# Reshaping a nanobody surface against a PIN domain-containing protein

The target is a bacterial PIN domain-containing protein.

Target sequence, numbered sequentially along the chain: MKYLLDTCVISEVIKPRADKNVISWVKNQNEESLYLSVLTFGEIEKGIEKSPDEARKRKLQLWVEEDLKKRFEGRIIPPLPAMESEREGW

Starting nanobody, numbered the same way: QVQLQESGGGLVQPGGSLRLSCAASGDVDNIYSLGWYRQSPGKQRELVATIYSYGGTRHVYSVKGRFTISRENAKNAWYLQMNSLKPEDTGVYYCHARDYDLDSSWGQGTQVTVSS

Predicted structure:
Amino acid sequence: MKYLLDTCVISEVIKPRADKNVISWVKNQNEESLYLSVLTFGEIEKGIEKSPDEARKRKLQLWVEEDLKKRFEGRIIPPLPAMESEREGW
Amino acid sequence: QVQLQESGGGLVQPGGSLRLSCAASGDVDNIYSLGWYRQSPGKQRELVATIYSYGGTRHVYSVKGRFTISRENAKNAWYLQMNSLKPEDTGVYYCHARDYDLDSSWGQGTQVTVSS
């Protein structure tokens, strides 16, 4: 079974006191079944740009490049190739 | 801040096994993820496997089924069990920790050589 993770789940797992239900759910999944969309990456990057602390922003950017992107390499679903007015269900 | 020390590297024949250890000291409860990386001669350092504080693990395709990352829950130690070793697994293996403040710490590396 494949699961498309949203920004909330990704943000939660990096917290030191994450929601136990979220952590338990993620822990019980096969890592190979977890996917991200390019849109979710955009949301994460947008959230990082809003960080008021430049030092923390830089650390989050490095985390995205060195951890998150590598973790999901090969498991990132691209946006639909059609015009933006076309939306296809999956 | 976390300090990391690798051990367990060495020379082994193809098909053999090694177990690498990464001992951590300092603020180890603040570790978000611990990964094993390797650097082969003439190549860039590459991720091999990661274990997250919530228990999830990830192995790159080239080592899946042969390598296993694990943590000793009662200890500040992490392991990489390497089975069915191949000459292309030769390199310096580093452990890397990223904490919840997103700071990185690296060990000094341990040499693994797979040769007949």
């Amino acid at each position: 079974m494949k699961y498309l993770l949203d920004t909330c789940v990704i943000s939660e797992v990096i917290k030191p006191r994450a929601d136990k239900n979220v952590i338990s759910w993620v822990k019980n999944q096969n890592e190979e079944s977890l996917y991200l969309s390019v849109l979710t990456f955009g949301e994460i990057e947008k959230g990082i740009e809003k960080s008021p602390d430049e030092a923390r922003k830089r650390k989050l950017q490095l985390w995205v490049e060195e951890d998150l992107k590598k973790r999901f390499e090969g498991r990132i679903i691209p946006p639909l190739p059609a015009m933006e007015s076309e939306r296809e269900g999956w | 801040q976390v300090q990391l020390q690798e051990s367990g590297g060495g020379l082994v024949q193809p098909g053999g096994s090694l177990r690498l250890s990464c001992a951590a000291s300092g603020d180890v409860d603040n570790i978000y993820s611990l990964g094993w990386y390797r650097q082969s001669p003439g190549k860039q350092r590459e991720l091999v496997a990661t274990i997250y504080s919530y228990g999830g693990t990830r192995h790159v395709y080239s080592v899946k089924g042969r390598f296993t990352i694990s943590r000793e829950n009662a200890k500040n130690a992490w392991y990489l069990q390497m089975n069915s070793l191949k000459p292309e697994d030769t390199g310096v293996y580093y452990c890397h920790a990223r904490d919840y403040d997103l700071d990185s710490s690296w060990g000094q590396g341990t040499q693994v050589t797979v040769s007949s």

Every structure and effect described here is computed by a structure prediction model, not measured, and may not reflect real binding.

## 1. Y52N and R58N

The first mutant carries two changes in CDR2 of the nanobody, Y52N and R58N, and is expected to reduce affinity. In the parent sequence, Y52 lies against target R71. R58 touches target E31 and R71 and hydrogen-bonds to the backbone of K70 and R71, although it also sits near the like-charged R75. The model places neither asparagine with confidence. A likely reason is that two short side chains cannot replace an aromatic ring and a long, charged one, but the pair does not show which loss matters more. The parent sequence stays as it was.

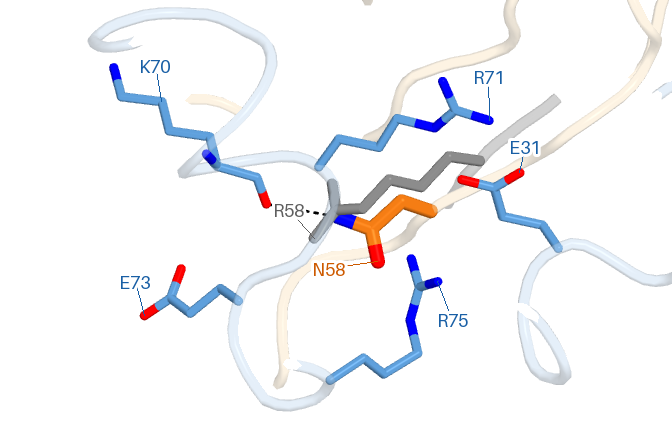
Close-up of R58N near target residues E31, K70, R71 and R75, with the old side chain in gray, the new one in orange and the target in blue. Dashes in these pictures mark polar contacts in a single prediction; the discussion ignores those that don't recur across predictions.

## 2. Y52Q and Y100V

This mutant combines Y52Q in CDR2 with Y100V in CDR3, and it comes out behind in the prediction. Y100 of the parent sequence covers target I14, K15 and P16, while Y52 again rests on R71. Neither Q52 nor V100 settles into a reliable position. Both changes remove an aromatic ring, which probably leaves less surface to cover the target, though the two effects cannot be separated here. Neither change is kept.

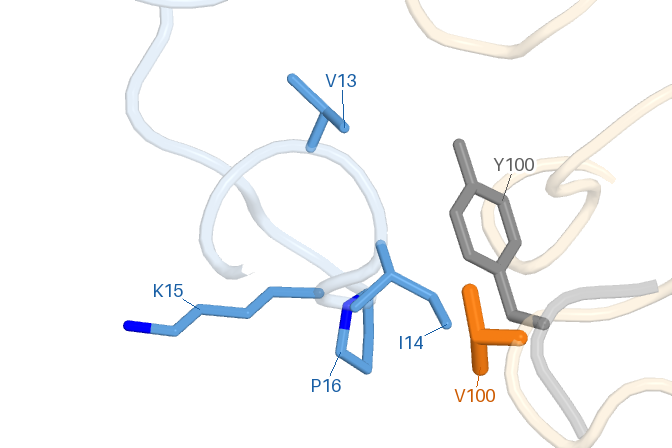
Close-up of Y100V beside target residues I14, K15 and P16.

## 3. R58K and Y100N

Here R58K in CDR2 is paired with Y100N in CDR3, and the predicted effect is negative. R58K keeps the positive charge but swaps the head group that hydrogen-bonds to the backbone of target K70 and R71. Y100N replaces a broad ring with a small polar group where the binder meets target I14, K15 and P16. Neither new side chain is confidently placed. The loss of the ring may well contribute, but the lysine could also be at fault. The parent sequence is unchanged.

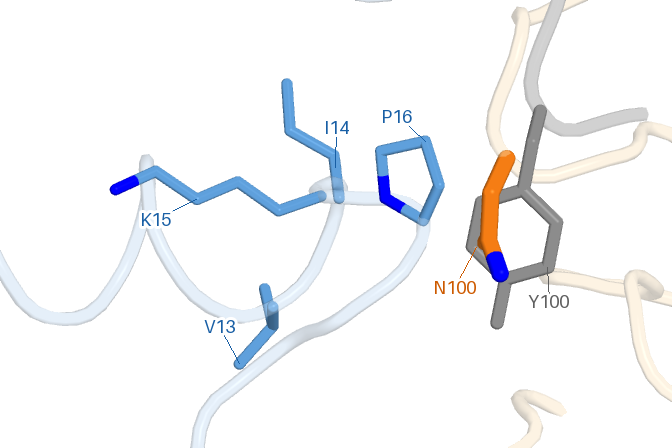
Close-up of Y100N beside target residues I14, K15 and P16.

## 4. Y54V

The single change Y54V, in CDR2, is predicted to leave affinity about the same. Y54 reaches a greasy patch of the target, V13, I23 and V26, and hydrogen-bonds to target R71. V54 is too short to keep any of these contacts consistently. Elsewhere, binder R98 loses its contact with target W63, and R58 is no longer close to the like-charged R75. Relief from that repulsion might offset part of the loss, but the contacts do not settle why the result is neutral. With no gain to carry forward, Y54 stays.

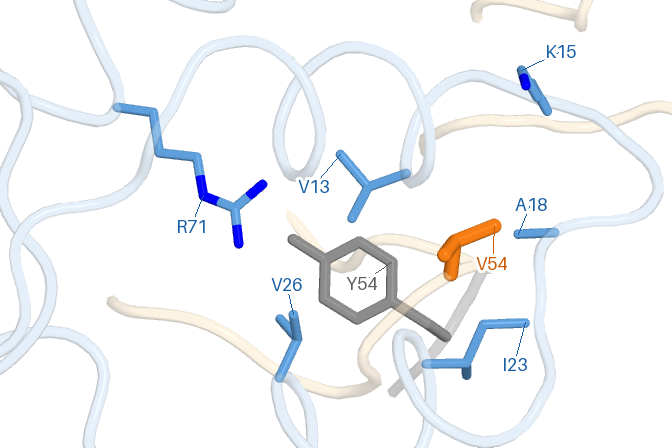
Close-up of Y54V near target residues V13, I23, V26 and R71.

## 5. L102I

L102I, in CDR3, is expected to hurt. The parent's L102 sits among target residues I14, K59, L60 and W63, a largely hydrophobic site. Isoleucine is just as greasy and has the same number of atoms, yet the model cannot place it reliably. Since polarity and size barely change, the different branching of the side chain is the likeliest culprit, which suggests that shape matters here. L102 is retained.

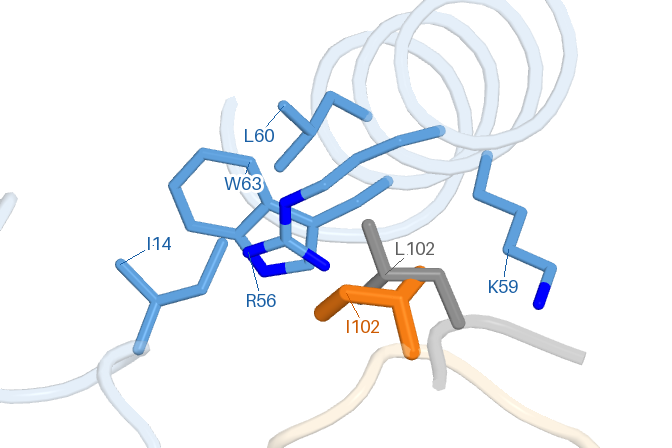
Close-up of L102I among target residues I14, K59, L60 and W63.

## 6. Y52L

With Y52L in CDR2, the mutant comes out behind the parent sequence in the prediction. This change tests position 52 by itself. Y52 lies against target R71, and leucine loses that contact as a dependable feature. An aromatic ring can interact favorably with a positively charged arginine in a way that leucine cannot, which may explain the drop. Y52 therefore remains.

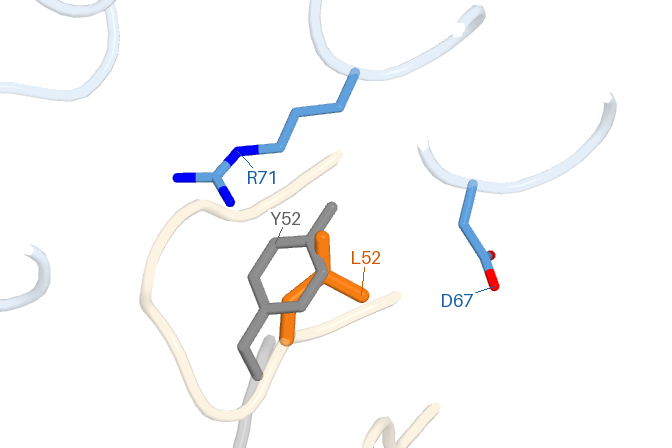
Close-up of Y52L near target residues D67 and R71.

## 7. Y100V

Y100V, already seen in a pair, now stands alone in CDR3, and it is predicted to destabilize the complex. The parent's tyrosine covers target I14, K15 and P16, whereas V100 has no well-defined placement. Valine is hydrophobic but much smaller, so it probably cannot span the same surface. The change is thus enough to hurt without Y52Q, although this does not tell us what Y52Q does. The parent sequence keeps Y100.

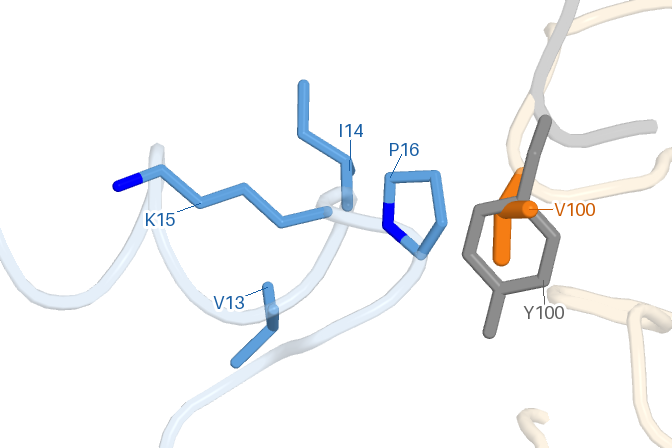
Close-up of Y100V, as a single change, beside target residues I14, K15 and P16.

## 8. Y32L

Y32L, in CDR1, is expected to enhance affinity by a large margin. Both the old tyrosine and the new leucine rest against target I14, so the local contact survives the change. Leucine is smaller and purely hydrophobic, which may suit the greasy I14 better than a ring carrying a polar hydroxyl. Further away, binder R98 gains a salt bridge with target D67 and gives up its contact with W63. The mutant becomes the new parent sequence, so L32 is carried forward.

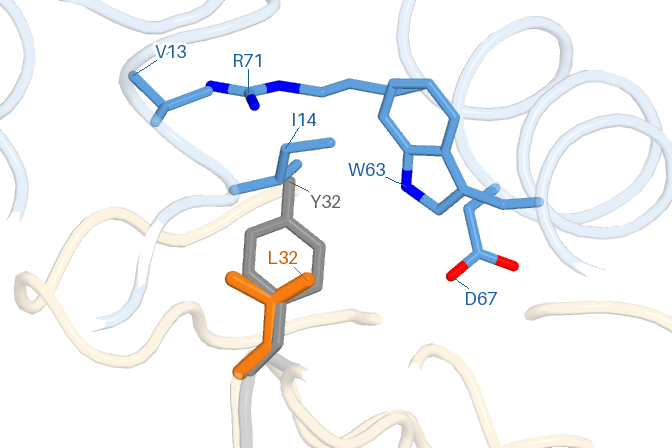
Close-up of Y32L near target residues I14, W63, D67 and R71.

## 9. S104R

The next change, S104R, lies in CDR3, and its predicted effect is negative. S104 has only a marginal contact with target E66, while R104 forms a salt bridge with it. Binder Y54 also gains contacts with target V13 and R71. Against this, R58 loses E31 and L102 loses R56. E66 already pairs with binder R98, so a second arginine may add little, but the contacts do not really explain why the mutant is worse. S104 is kept.

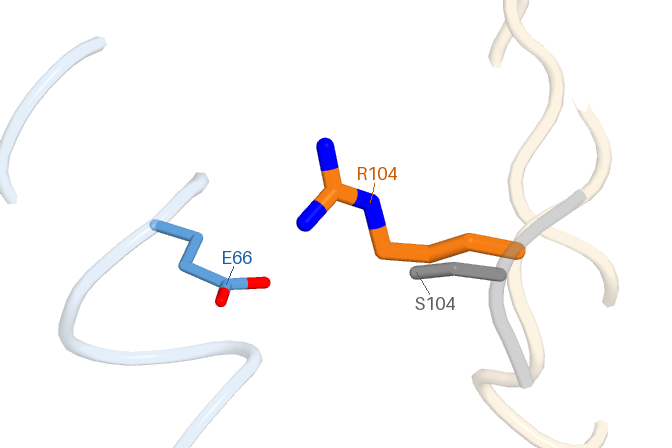
Close-up of S104R facing target residue E66.

## 10. Y100L and L102E

Two CDR3 changes, Y100L and L102E, arrive together, and the mutant is expected to lose a great deal of affinity. In the parent sequence, Y100 covers target I14, K15 and P16, and L102 touches R56, K59, L60 and W63. Neither replacement is placed with confidence. Putting a charged glutamate beside target L60 and W63 is a plausible source of trouble, even with the basic K59 nearby, but Y100L may share the blame. Neither change is kept.

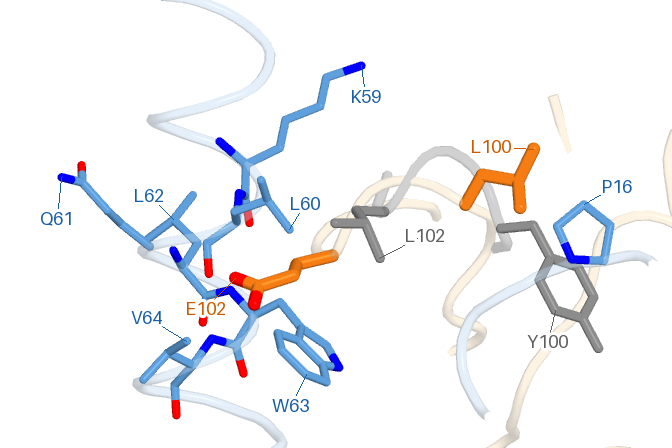
Close-up of Y100L and L102E, laid onto the parent's pose, near target residues P16, K59, L60 and W63.

## 11. Y52H and Y100I

Y52H in CDR2 joins Y100I in CDR3, and the pair is predicted to destabilize the complex strongly. H52 still touches target R71 and adds D67, while binder S33 gains a hydrogen bond to D67. I100 holds on to K15 and P16 but loses I14. Further off, K64 gives up its salt bridge with target E32, and R58 its contact with E31. Isoleucine's smaller size probably explains the lost I14 contact, yet the share of each change in the outcome is unknown. Both tyrosines stay.

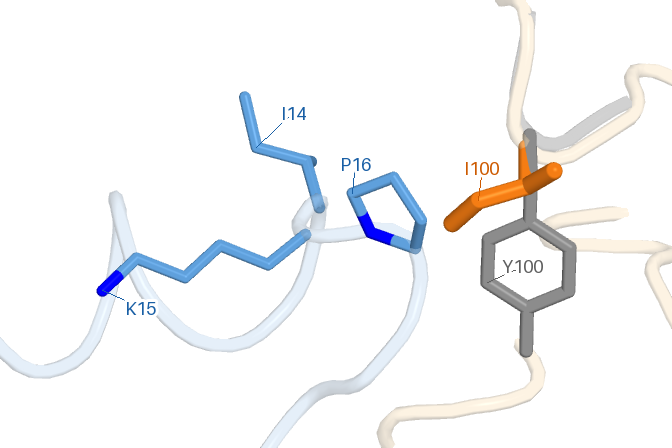
Close-up of Y100I beside target residues I14, K15 and P16.

## 12. R58Y and L102F

This mutant pairs R58Y in CDR2 with L102F in CDR3, and it comes out ahead in the prediction. Y58 contacts target K70 and R71 and keeps a hydrogen bond to the backbone of K70, but loses E31, the R71 backbone bond and the nearby like charge of R75. F102 sits against I14, K59, L60 and W63. Binder Y52 gains contact with target D67, including a hydrogen bond, as R98 loses its salt bridge there. The larger aromatic surface may help, though neither change can claim the gain alone. Both are carried forward.

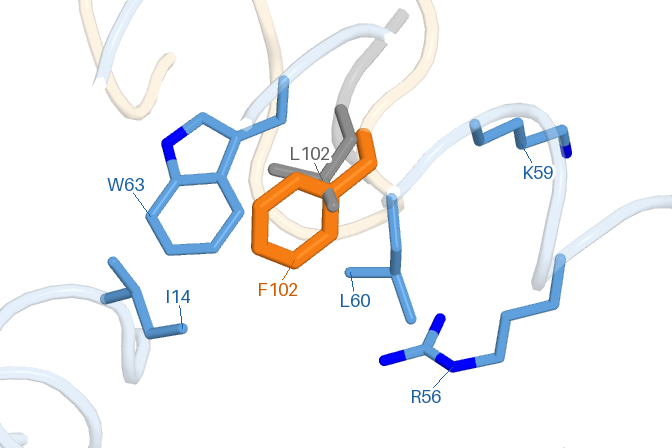
Close-up of L102F among target residues I14, R56, K59, L60 and W63.

## 13. Y52G and Y54K

Y52G and Y54K both fall in CDR2, and together they are expected to hurt badly. Y52 in the current parent sequence touches target D67 and R71, with a hydrogen bond to D67. Y54 meets V13, I23 and V26 and hydrogen-bonds to R71. Neither new residue finds a trustworthy position. Glycine offers no side chain, and lysine brings a positive charge to greasy residues and a like-charged arginine, so either could be harmful. The parent sequence is not altered.

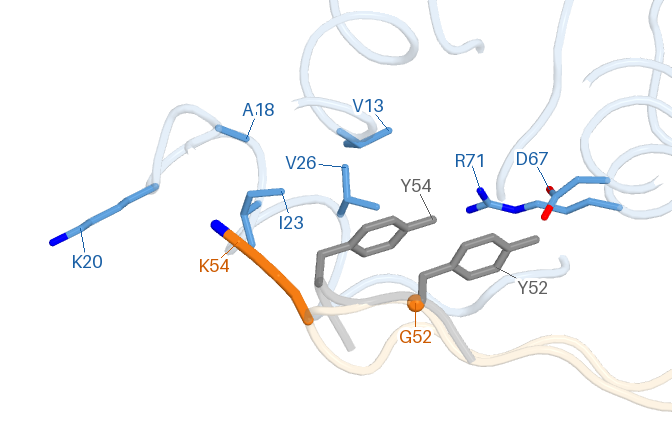
Close-up of Y52G and Y54K, laid onto the parent's pose, near target residues V13, I23, V26, D67 and R71.

## 14. Y58H

At position 58 in CDR2, the change Y58H is predicted to stabilize the complex. Y58 hydrogen-bonds to the backbone of target K70 only; H58 does so with both K70 and R71, and also touches E31. Binder R98 regains its salt bridge with D67, and F102 reaches R56. In exchange, Y52 loses D67 and Y54 loses V13. A compact, polar aromatic ring probably fits this mixed site better than the bulkier tyrosine. H58 enters the parent sequence.

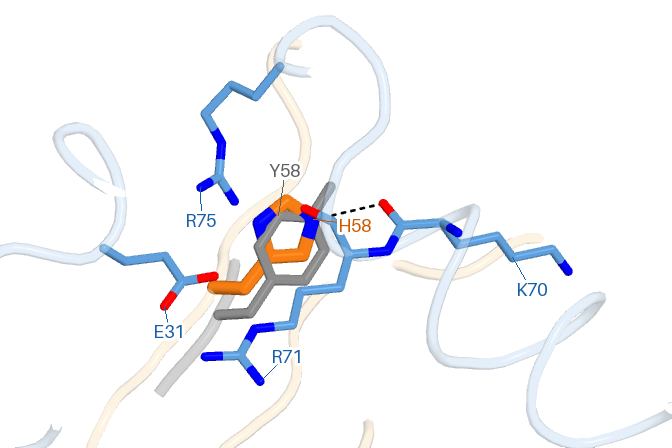
Close-up of Y58H near target residues E31, K70, R71 and R75.

## 15. Y54M

Y54M returns to the CDR2 position that meets the greasy patch, and this mutant is expected to have reduced affinity. M54 touches target V13 and I23, but Y54's contacts with V26 and K27 and its hydrogen bond to R71 disappear. Binder R98 also loses its salt bridge with D67, while S33 and Y52 gain hydrogen bonds there. The missing polar group may matter, but Y54V lacked it too and was neutral in an earlier parent, so the reason remains uncertain. Y54 is retained.

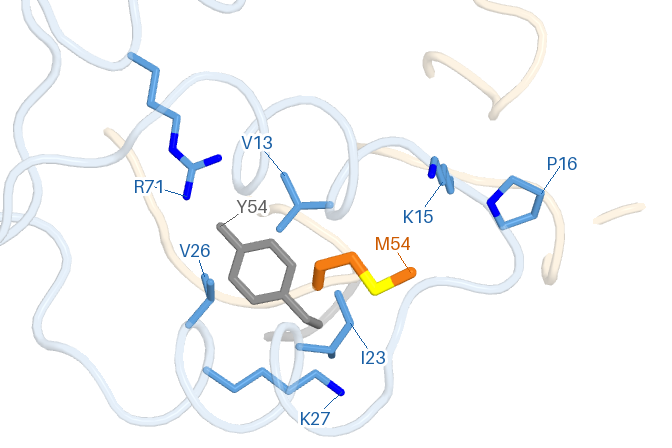
Close-up of Y54M near target residues V13, I23, V26, K27 and R71.

## 16. H58E

H58E, again in CDR2, is predicted to cost the complex a great deal of stability. E58 still touches target E31 and R71 and even forms a salt bridge with R75. It loses the hydrogen bonds that H58 makes to the backbone of K70 and R71, however, and its negative charge lies close to that of E31. That repulsion, together with the lost bonds, probably outweighs the new salt bridge. H58 remains in the parent sequence.

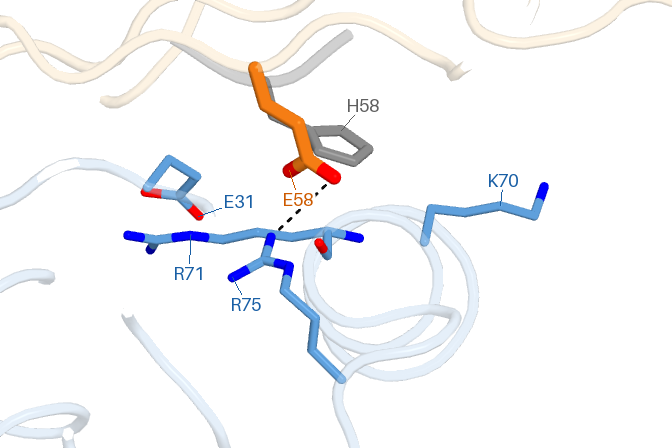
Close-up of H58E near target residues E31, K70, R71 and R75.

## 17. L32T and Y52A

L32T in CDR1 and Y52A in CDR2 are made together, and the predicted effect is strongly negative. L32 rests on target I14, and Y52 touches R71 and hydrogen-bonds to it. Neither threonine nor alanine holds a lasting contact. Both are smaller than what they replace, which probably leaves the target less well covered; Y54's added contacts with V13 and R71 do not make up for it. The separate costs stay unknown, and neither change is kept.

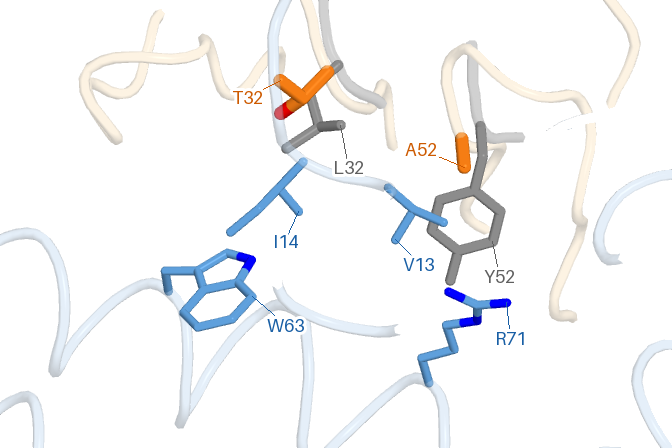
Close-up of L32T and Y52A near target residues I14 and R71.

## 18. T57R and F102W

T57R in CDR2 is combined with F102W in CDR3, and the mutant comes out far behind in the prediction. R57 makes no more than a glancing contact with target E31, much as T57 does. W102 keeps I14, K59, L60 and W63 and loses only R56. Tryptophan's extra bulk may strain a site that phenylalanine already fills, but the contacts give little direct evidence, and T57R cannot be cleared. The parent sequence stands.

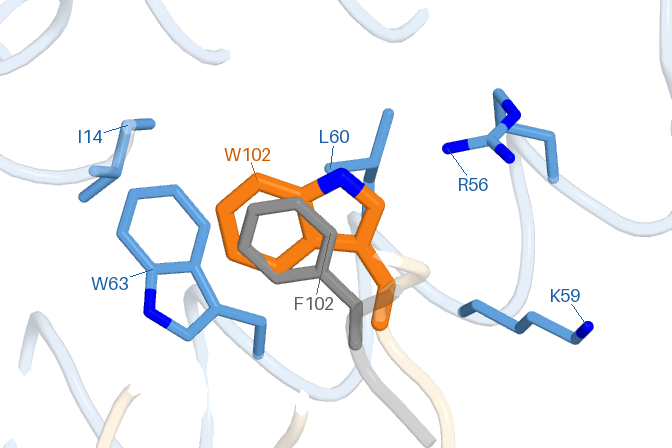
Close-up of F102W among target residues I14, R56, K59, L60 and W63.

## 19. L32P

With L32P in CDR1, the mutant is expected to lose much of its affinity. L32's contact with target I14 is not maintained by P32. New contacts appear elsewhere, including R98 with target L62 and D67, but H58 loses R71. Proline is rigid and restricts the backbone, so it may disturb the loop as well as removing the leucine. L32 stays.

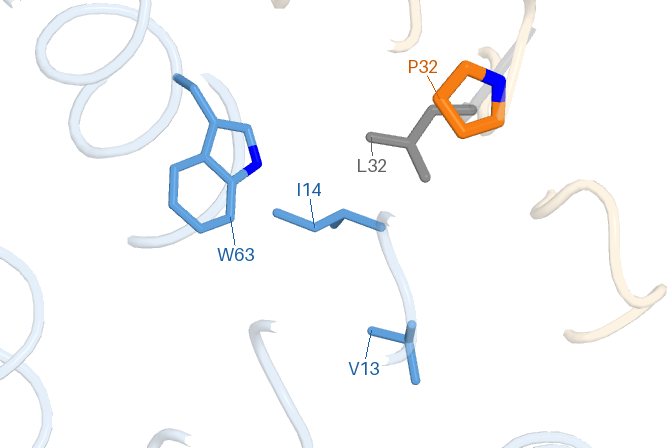
Close-up of L32P near target residues V13, I14 and W63.

## The best design and what this target wants

The best design carries L32, H58 and F102, and is predicted to be far better than the starting nanobody.

Final nanobody sequence: QVQLQESGGGLVQPGGSLRLSCAASGDVDNILSLGWYRQSPGKQRELVATIYSYGGTHHVYSVKGRFTISRENAKNAWYLQMNSLKPEDTGVYYCHARDYDFDSSWGQGTQVTVSS

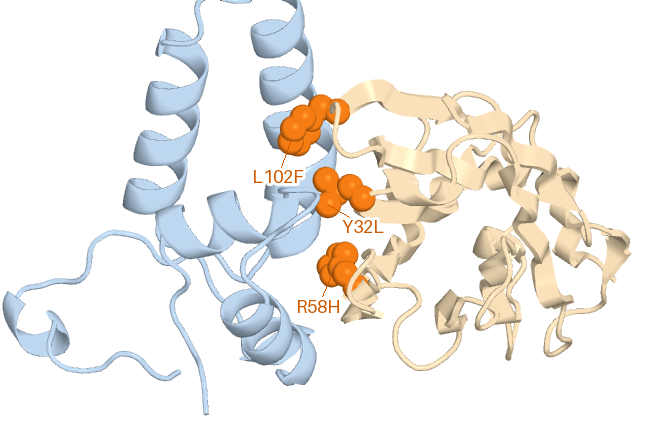
The whole complex, with the target in pale blue, the nanobody in pale orange and the side chains that differ from the start as orange spheres.

The predictions favor a binder that covers the target's greasy surface with well-fitted side chains and meets its charged and backbone groups with suitable polar ones. At position 32, leucine suits I14; proline is a poor choice, and threonine looks poor in a pair. Position 100 favors tyrosine over I14, K15 and P16: valine alone hurts, and asparagine, leucine and isoleucine appear only in losing pairs.

Position 102 needs a large hydrophobic side chain near L60 and W63. Phenylalanine is in the best design, though it arrived with R58Y. Isoleucine alone hurts, while glutamate and tryptophan are doubtful because each came with a partner.

Tyrosine is the safest choice at 52, beside R71, since leucine alone hurts and no paired replacement succeeds. At 54, tyrosine is also sensible, but less clearly essential: valine is neutral and methionine worse. Position 58 favors histidine, which can bond to the backbone of K70 and R71, and glutamate near E31 should be avoided.

Binder R98 and K64 face acidic target residues, and D103 faces the basic K59. These pairings look worth keeping, although none of the three was varied. Finally, S104R shows that an added salt bridge does not guarantee a better predicted complex.